The target was a metal-sensitive transcriptional regulator.

Target sequence: MGTCNKNILNRLKRAEGQMRGIQKMIEEEKECIDVITQLSAVRSSVDRIMGMIVAENLKSCLENPELDPVEQTQKMEQAINMIIKK

Starting binder sequence: MPYSLRERLRNFFLVFAKLAEKAVEERDKRKAEEVFELSVFALSEVLGKSGLSPSKVAEIVQSHYRPVDGGWILKEANIDDLVDELIEEMQ

Here is the predicted structure of the unmutated complex.
């Protein structure tokens, strides 16, 4: 129940490639502002991935007609609290 | 034993409504915004397979939240109307 699908894995692989590109930029002595810009793009990609994981978990809860409301609530709150900052 | 889609959607929004009210009570403006945004995003992802466009889902969900001091809330009384509208659009 909360398994991550192949679309999420593919997006994570893309983020990994972006990070390798940033390493190369530092090796090529690109300016720090350019590196920060690319790091911001990676951060946004990771935030998107986390949102997709939570959404898939919530979808699983919604699509299960056997899940009673108390259990649905507990599972949803667990998933939501993983990404909502304190 | 099996719960209808309407019942599952109602509880889905009840969870978000409670979280939004808690964030407003705590005066945590950022948390209130994050709860609101997640409810729109998550439901758009969930219902996108039913033929509704993500922008249409967002429009419907957003129209039932009410602005208050400190954020946006979804009152329990409005949840039934929201669920009914979503189900009608999925039809």
């Amino acid at each position: 129940m909360g398994t991550c699908n192949k679309n999420i894995l593919n997006r994570l692989k893309r983020a990994e490639g972006q990070m390798r590109g940033i390493q190369k930029m530092i090796e090529e002595e690109k300016e720090c502002i350019d590196v920060i810009t690319q790091l911001s793009a990676v951060r946004s990609s990771v935030d998107r991935i986390m949102g997709m994981i939570v959404a898939e978990n919530l979808k699983s809860c919604l699509e299960n007609p056997e899940l009673d409301p108390v259990e649905q609530t507990q599972k949803m709150e667990q998933a939501i609290n993983m990404i909502i900052k304190k | 034993m099996p719960y209808s889609l309407r019942e599952r959607l109602r509880n889905f929004f009840l969870v978000f409504a409670k979280l939004a009210e808690k964030a407003v009570e705590e005066r945590d403006k950022r948390k209130a915004e994050e709860v609101f945004e997640l409810s729109v995003f998550a439901l758009s992802e969930v219902l996108g397979k039913s033929g509704l466009s993500p922008s249409k889902v967002a429009e419907i969900v957003q129209s039932h939240y009410r602005p208050v001091d400190g954020g946006w809330i979804l009152k329990e009384a409005n949840i039934d109307d929201l669920v009914d509208e979503l189900i009608e659009e999925m039809q």

Every structure and binding outcome described here was predicted by computation, and none was measured.

The first candidate carried R30V. With the starting design as the baseline, predicted affinity stayed about level. Neither arginine nor valine at this site in the binder's second helix kept steady contact with the target. A salt bridge appeared between binder Asp28 and target Lys86, without evident benefit, and the starting design remained the current lead.

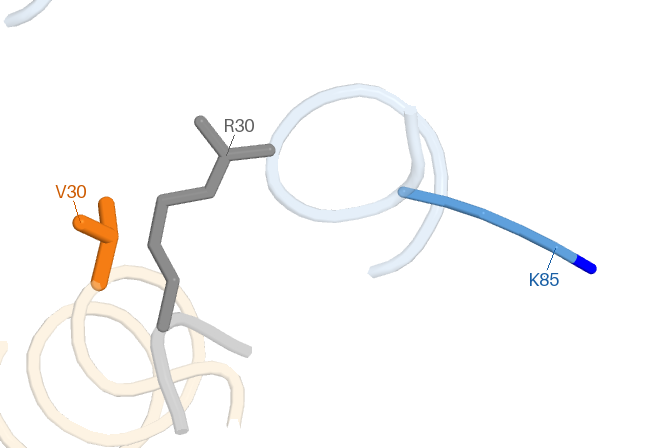
R30V near target Lys85, with the old side chain in gray, the new one in orange and target residues in blue. The close-ups each come from a single predicted structure, whose polar contacts are dashed; the text follows the consensus of the predictions, so the two can differ.

The predicted effect of Y3M/R8N/N11Y on binding was strongly negative, and no reliable bound arrangement emerged. In the lead, binder Tyr3 lay along the target loop from Pro65 to Pro69, Arg8 hydrogen-bonded to the backbone of target Leu62, and Asn11 hydrogen-bonded to target Pro69, Gln72 and Thr73. The substitutions probably disrupted this network, although their separate contributions were unresolved.

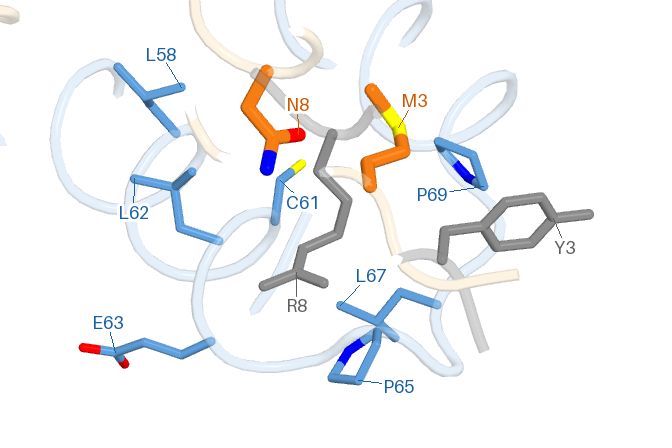
R8N and Y3M, with target Leu62, Pro65, Leu67 and Pro69.

With R8F alone, the binder was predicted to grip the target far worse, again without a dependable placement. Binder Arg8, in the first helix, had rested against target Leu62 and Pro65 while donating its hydrogen bond. A phenyl ring offers packing surface but no donor, which suggested that the site needed both reach and polarity.

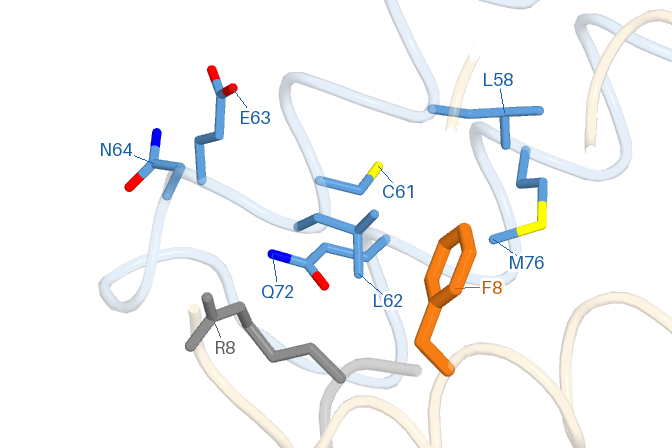
R8F, with target Leu62, Glu63, Asn64 and Gln72.

For V15H, the expected effect on affinity was severely detrimental. Binder Val15 had fitted against target Thr73 and Met76, whereas the histidine variant could not be placed with confidence. A larger, polar ring was probably ill suited to this close, largely nonpolar contact.

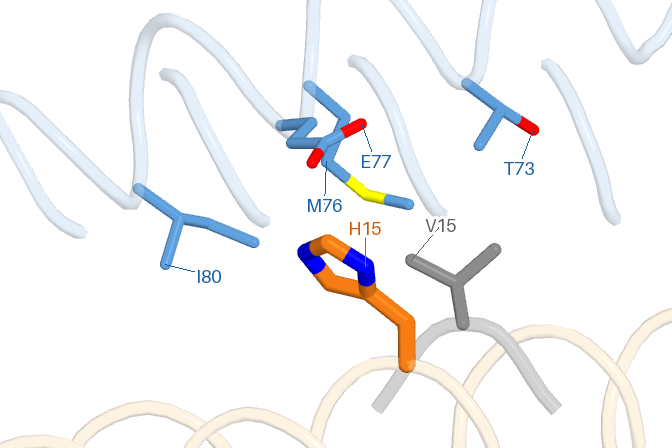
V15H, with target Thr73, Met76, Glu77 and Ile80.

The prediction for L9P was much weaker binding, with no trustworthy complex. Binder Leu9 had touched target Leu62 from within the first helix. Proline lacks the amide hydrogen needed for helical hydrogen bonding, so it may have distorted the helix as well as removing that contact.

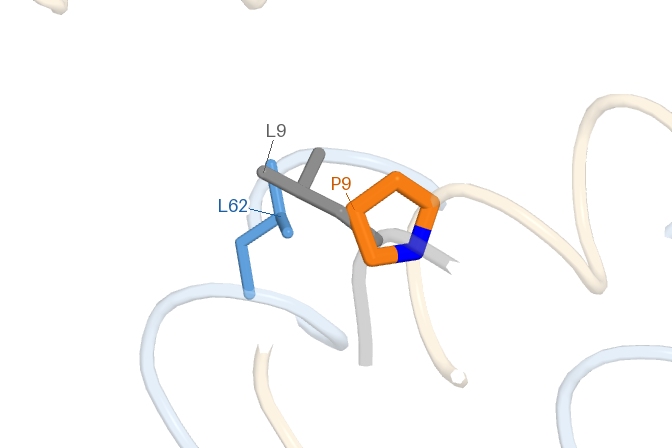
L9P, with target Leu62.

The next candidate was E34R, and relative to the current lead, modelled binding persisted essentially unchanged. Binder Glu34, in the second helix, had only grazed target Ile84 and Lys85, while arginine settled against Ile84. Binder Arg8 and Asn11, however, lost their hydrogen bonds to target Gln72, so gains and losses may have cancelled. The substitution was not retained.

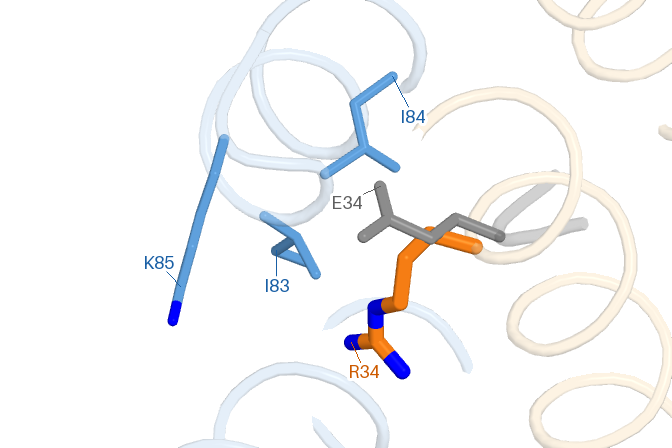
E34R, with target Ile83, Ile84 and Lys85.

Against the same baseline, V46I left predicted affinity about where it was. Isoleucine preserved the binder's contacts with target Lys59 and Leu62 and also reached Leu58, while binder Asn11 lost its hydrogen bond to target Gln72. The site apparently accepted either branched side chain, and valine was kept.

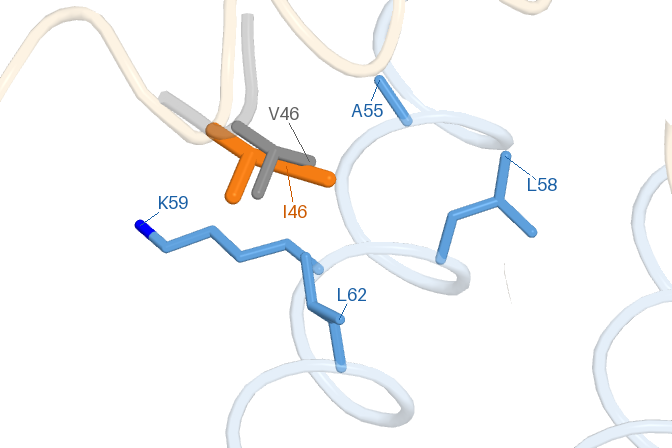
V46I, with target Leu58, Lys59 and Leu62.

The computed effect of M1S/N11V/F41V on binding was negative. Binder Val11 still met target Pro69, Gln72 and Thr73 but could not reproduce the hydrogen bonds of asparagine. Binder Phe41 had covered target Arg48, Gly51, Met52 and Ala55, whereas valine only brushed Ala55. The binder's first residue stayed peripheral. Either loss might have mattered, and the lead stood.

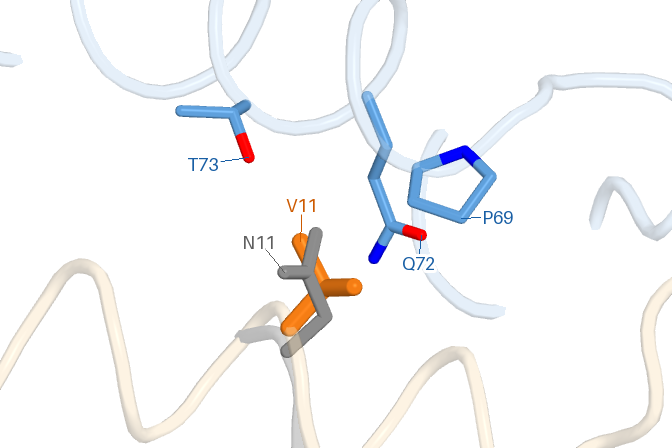
N11V, with target Pro69, Gln72 and Thr73.

With A42V, the binder was predicted to grip the target better. Alanine in the binder's second helix had touched target Ala55 and Leu58, and valine extended the contact to Lys59. Binder Val46 also reached target Glu63, although binder Leu38 drew away from target Val54, Ile80 and Ile83. The added methyl groups probably filled spare room against the target helix. This candidate became the current lead.

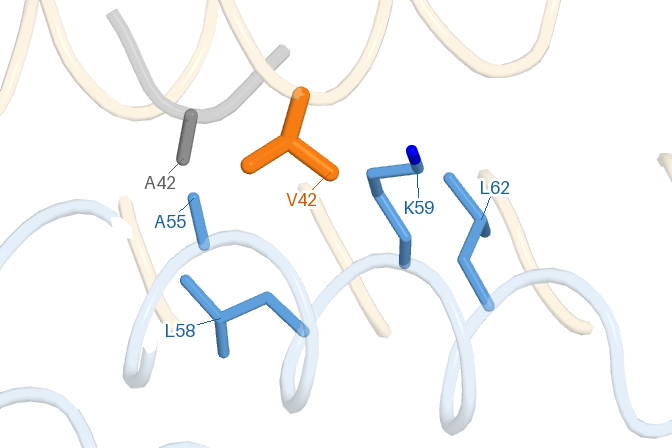
A42V, with target Ala55, Leu58, Lys59 and Leu62.

The expected effect of Y3N on affinity was detrimental. Asparagine in the binder's N-terminal loop kept the backbone hydrogen bond to target Pro65 and added a bond to the backbone of Leu67, but gave up tyrosine's packing against Leu67 and Asp68. Binder Phe16 also lost touch with target Met76. A new hydrogen bond was apparently a poor exchange for the broad aromatic surface.

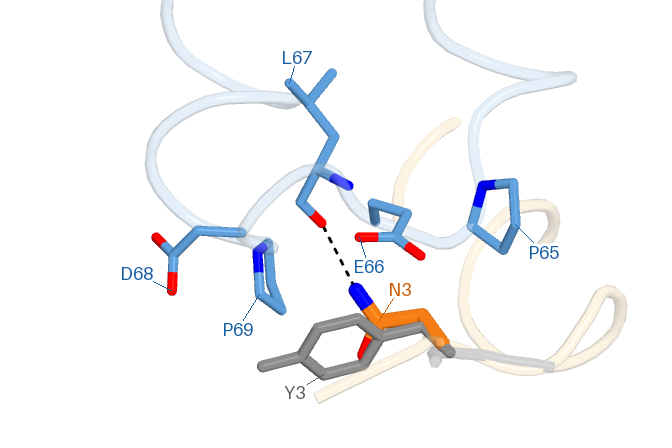
Y3N, with the target loop from Pro65 to Pro69.

According to the prediction, E34N made binding no different to speak of. Binder Glu34 had made only glancing contact with target Ile84, and asparagine made no lasting contact at all. The glutamate seemed to contribute little, and the lead was unchanged.

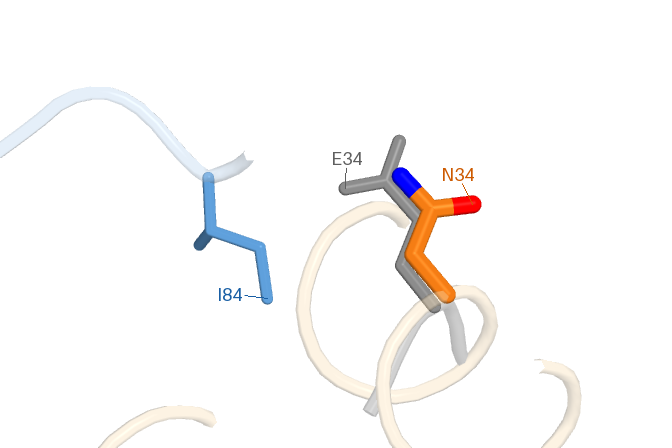
E34N, with target Ile84.

For L9I/F16W/K18R, modelled binding deteriorated sharply relative to the current lead. Binder Ile9 still met target Leu62, but Trp16 retained target Ile80 while losing Met76, and Arg18 failed to keep the salt bridge that lysine had formed with target Glu77. An oversized ring and a lost ion pair were both plausible causes, which this candidate could not separate.

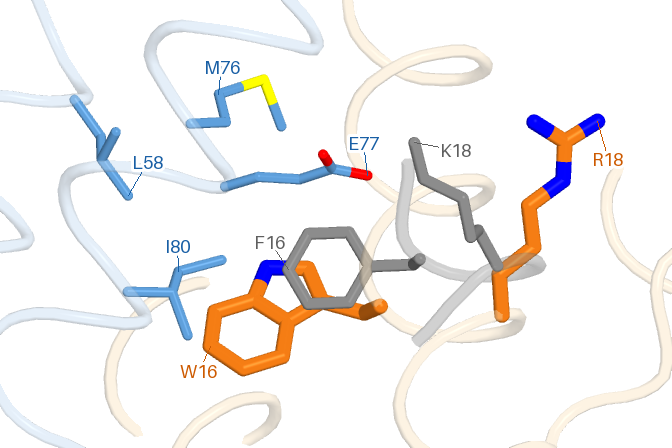
F16W and K18R, with target Met76, Glu77 and Ile80.

Taking the current lead as the baseline, F12G lowered predicted affinity. Binder Phe12 had lain against target Leu62 and Met76, and glycine scarcely reached the target. Nearby binder residues gained contact with target Glu77, but this apparently did not compensate for the missing hydrophobic ring. Glycine may also have loosened the helix.

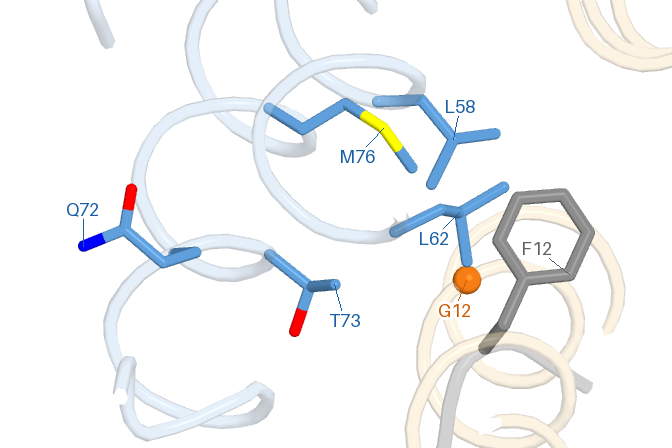
F12G, with target Leu58, Leu62 and Met76.

The predicted effect of F16Y/V35G/K49A was strongly negative, leaving the binder without a credible position on the target. Together the substitutions added a hydroxyl to a ring that had faced target Met76 and Ile80, put flexible glycine into the binder's second helix, and removed the salt bridge from binder Lys49 to target Glu63. Any of these could have contributed.

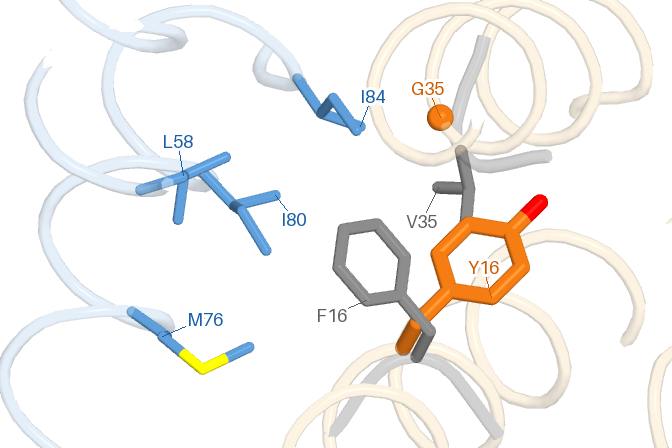
F16Y and V35G, with target Met76, Ile80 and Ile84.

With N11V/F12G/W72G, the binder was expected to grip far worse, and its placement was again uncertain. The hydrogen-bonding side chain of binder Asn11 and the ring of Phe12 were removed together. Binder Trp72, in a loop, had no stable target contact, so any effect there was presumably indirect. The decline exceeded that for F12G alone, suggesting that at least one of the other substitutions added to it.

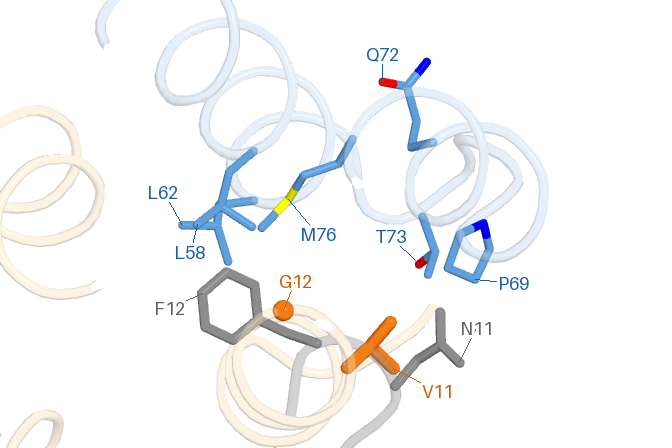
N11V and F12G, with target Leu62, Pro69, Gln72 and Met76.

For L19Y, the computed effect on affinity was beneficial. Leucine in the binder's first helix had contacted only target Ile80. Tyrosine spanned Glu77, Ile80 and Asn81 and hydrogen-bonded to Asn81, while binder Val35 closed on target Ile84. A ring with a polar tip seemed well matched to this border between nonpolar and polar surface. The candidate became the current lead, with Val42 retained.

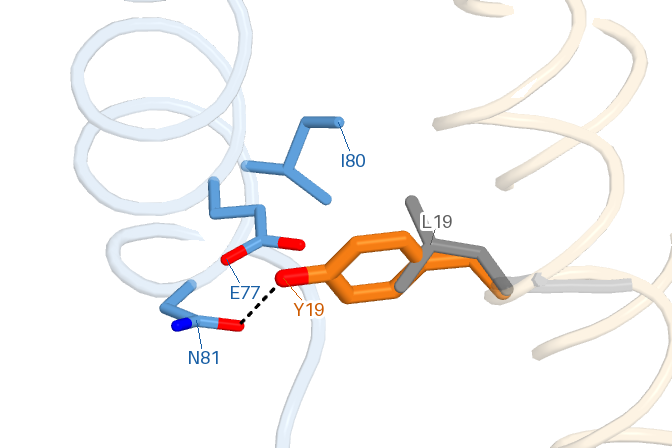
L19Y, with target Glu77, Ile80 and Asn81.

The prediction for M1P/E34Y/F41V was stronger binding. Binder Tyr34 lay against target Ile83 and Ile84, which glutamate had merely skimmed. Binder Val41 lost phenylalanine's contact with target Ala55, and Pro1 remained marginal, as methionine had been. The new aromatic packing was a plausible source of the gain, but no candidate isolated it. All three substitutions were carried forward into the current lead.

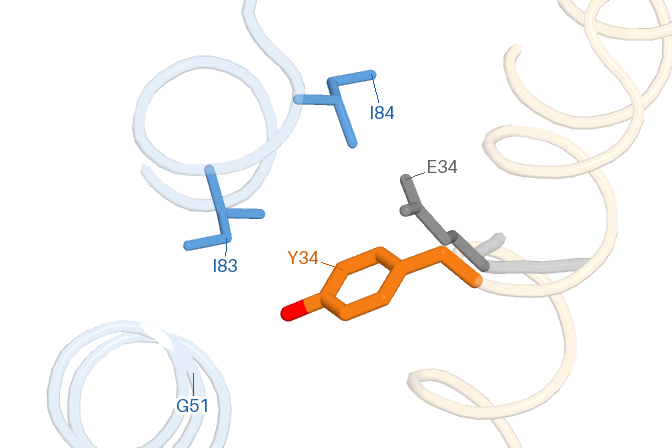
E34Y, with target Gly51, Ile83 and Ile84.

With F16Y introduced alone, modelled binding deteriorated relative to that lead. Binder Phe16 had contacted target Leu58, Met76 and Ile80, and tyrosine lost Leu58. Unlike position 19, this site faced nonpolar side chains, which probably offered the hydroxyl no partner. Phenylalanine was retained.

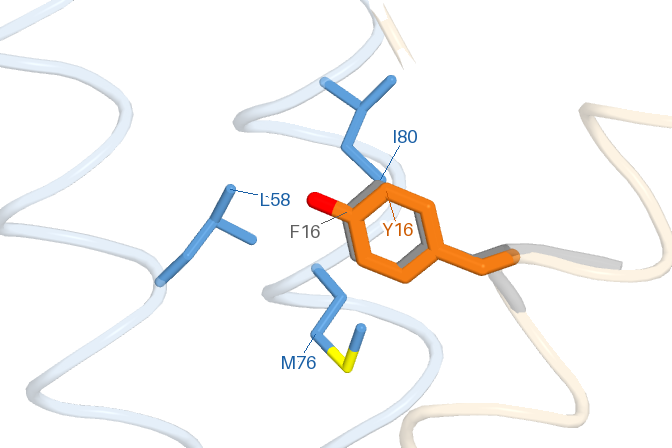
F16Y, with target Leu58, Met76 and Ile80.

Against the current lead, F12T lowered predicted affinity. Binder Thr12 hydrogen-bonded to target Gln72 and still touched Met76, but lost Leu62, and binder Phe16 lost Met76. Neither the new bond nor a salt bridge between binder Glu45 and target Lys59 made up the difference. As with glycine, the result suggested a need for hydrophobic bulk at position 12.

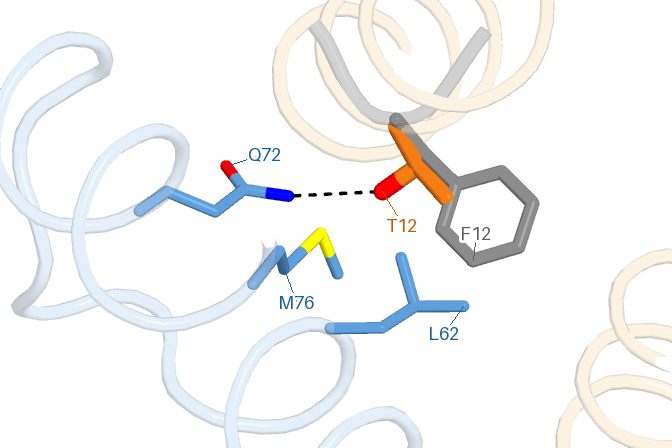
F12T, with target Leu62, Gln72 and Met76.

The best design overall therefore carried M1P/L19Y/E34Y/F41V/A42V. It was predicted to bind far better than the starting design, through a confidently modelled interface.

Final binder sequence: PPYSLRERLRNFFLVFAKYAEKAVEERDKRKAEYVFELSVVVLSEVLGKSGLSPSKVAEIVQSHYRPVDGGWILKEANIDDLVDELIEEMQ

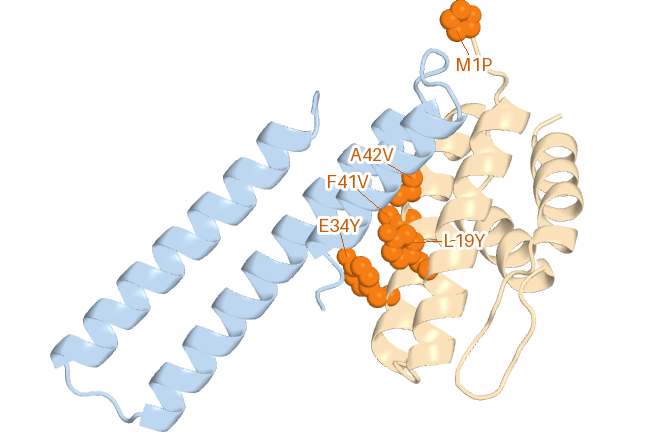
The final complex, with the target in pale blue, the binder in pale orange and the side chains that differ from the start as orange spheres.

The predictions favored a binder that covered the target's hydrophobic surface at Leu58, Leu62, Met76 and Ile80 with phenylalanines at positions 12 and 16, flanked by Leu9 and a compact Val15. On the binder's second helix, they favored valine over alanine at 42 and accepted valine or isoleucine at 46. At one edge of this surface, the preferred binder residues were aromatic Tyr3 along the target loop and long, hydrogen-bonding Arg8, with Asn11 supported only by combined substitutions. At the other edge, they were Tyr19, reaching target Asn81, and, less certainly, Tyr34 against target Ile83 and Ile84.

The predictions disfavored proline at binder position 9, small residues at 12, and polar rings at 15 or 16. New hydrogen bonds did not rescue candidates that gave up aromatic packing at 3 or 12, and the one that accompanied a predicted gain, at position 19, came with broader packing as well.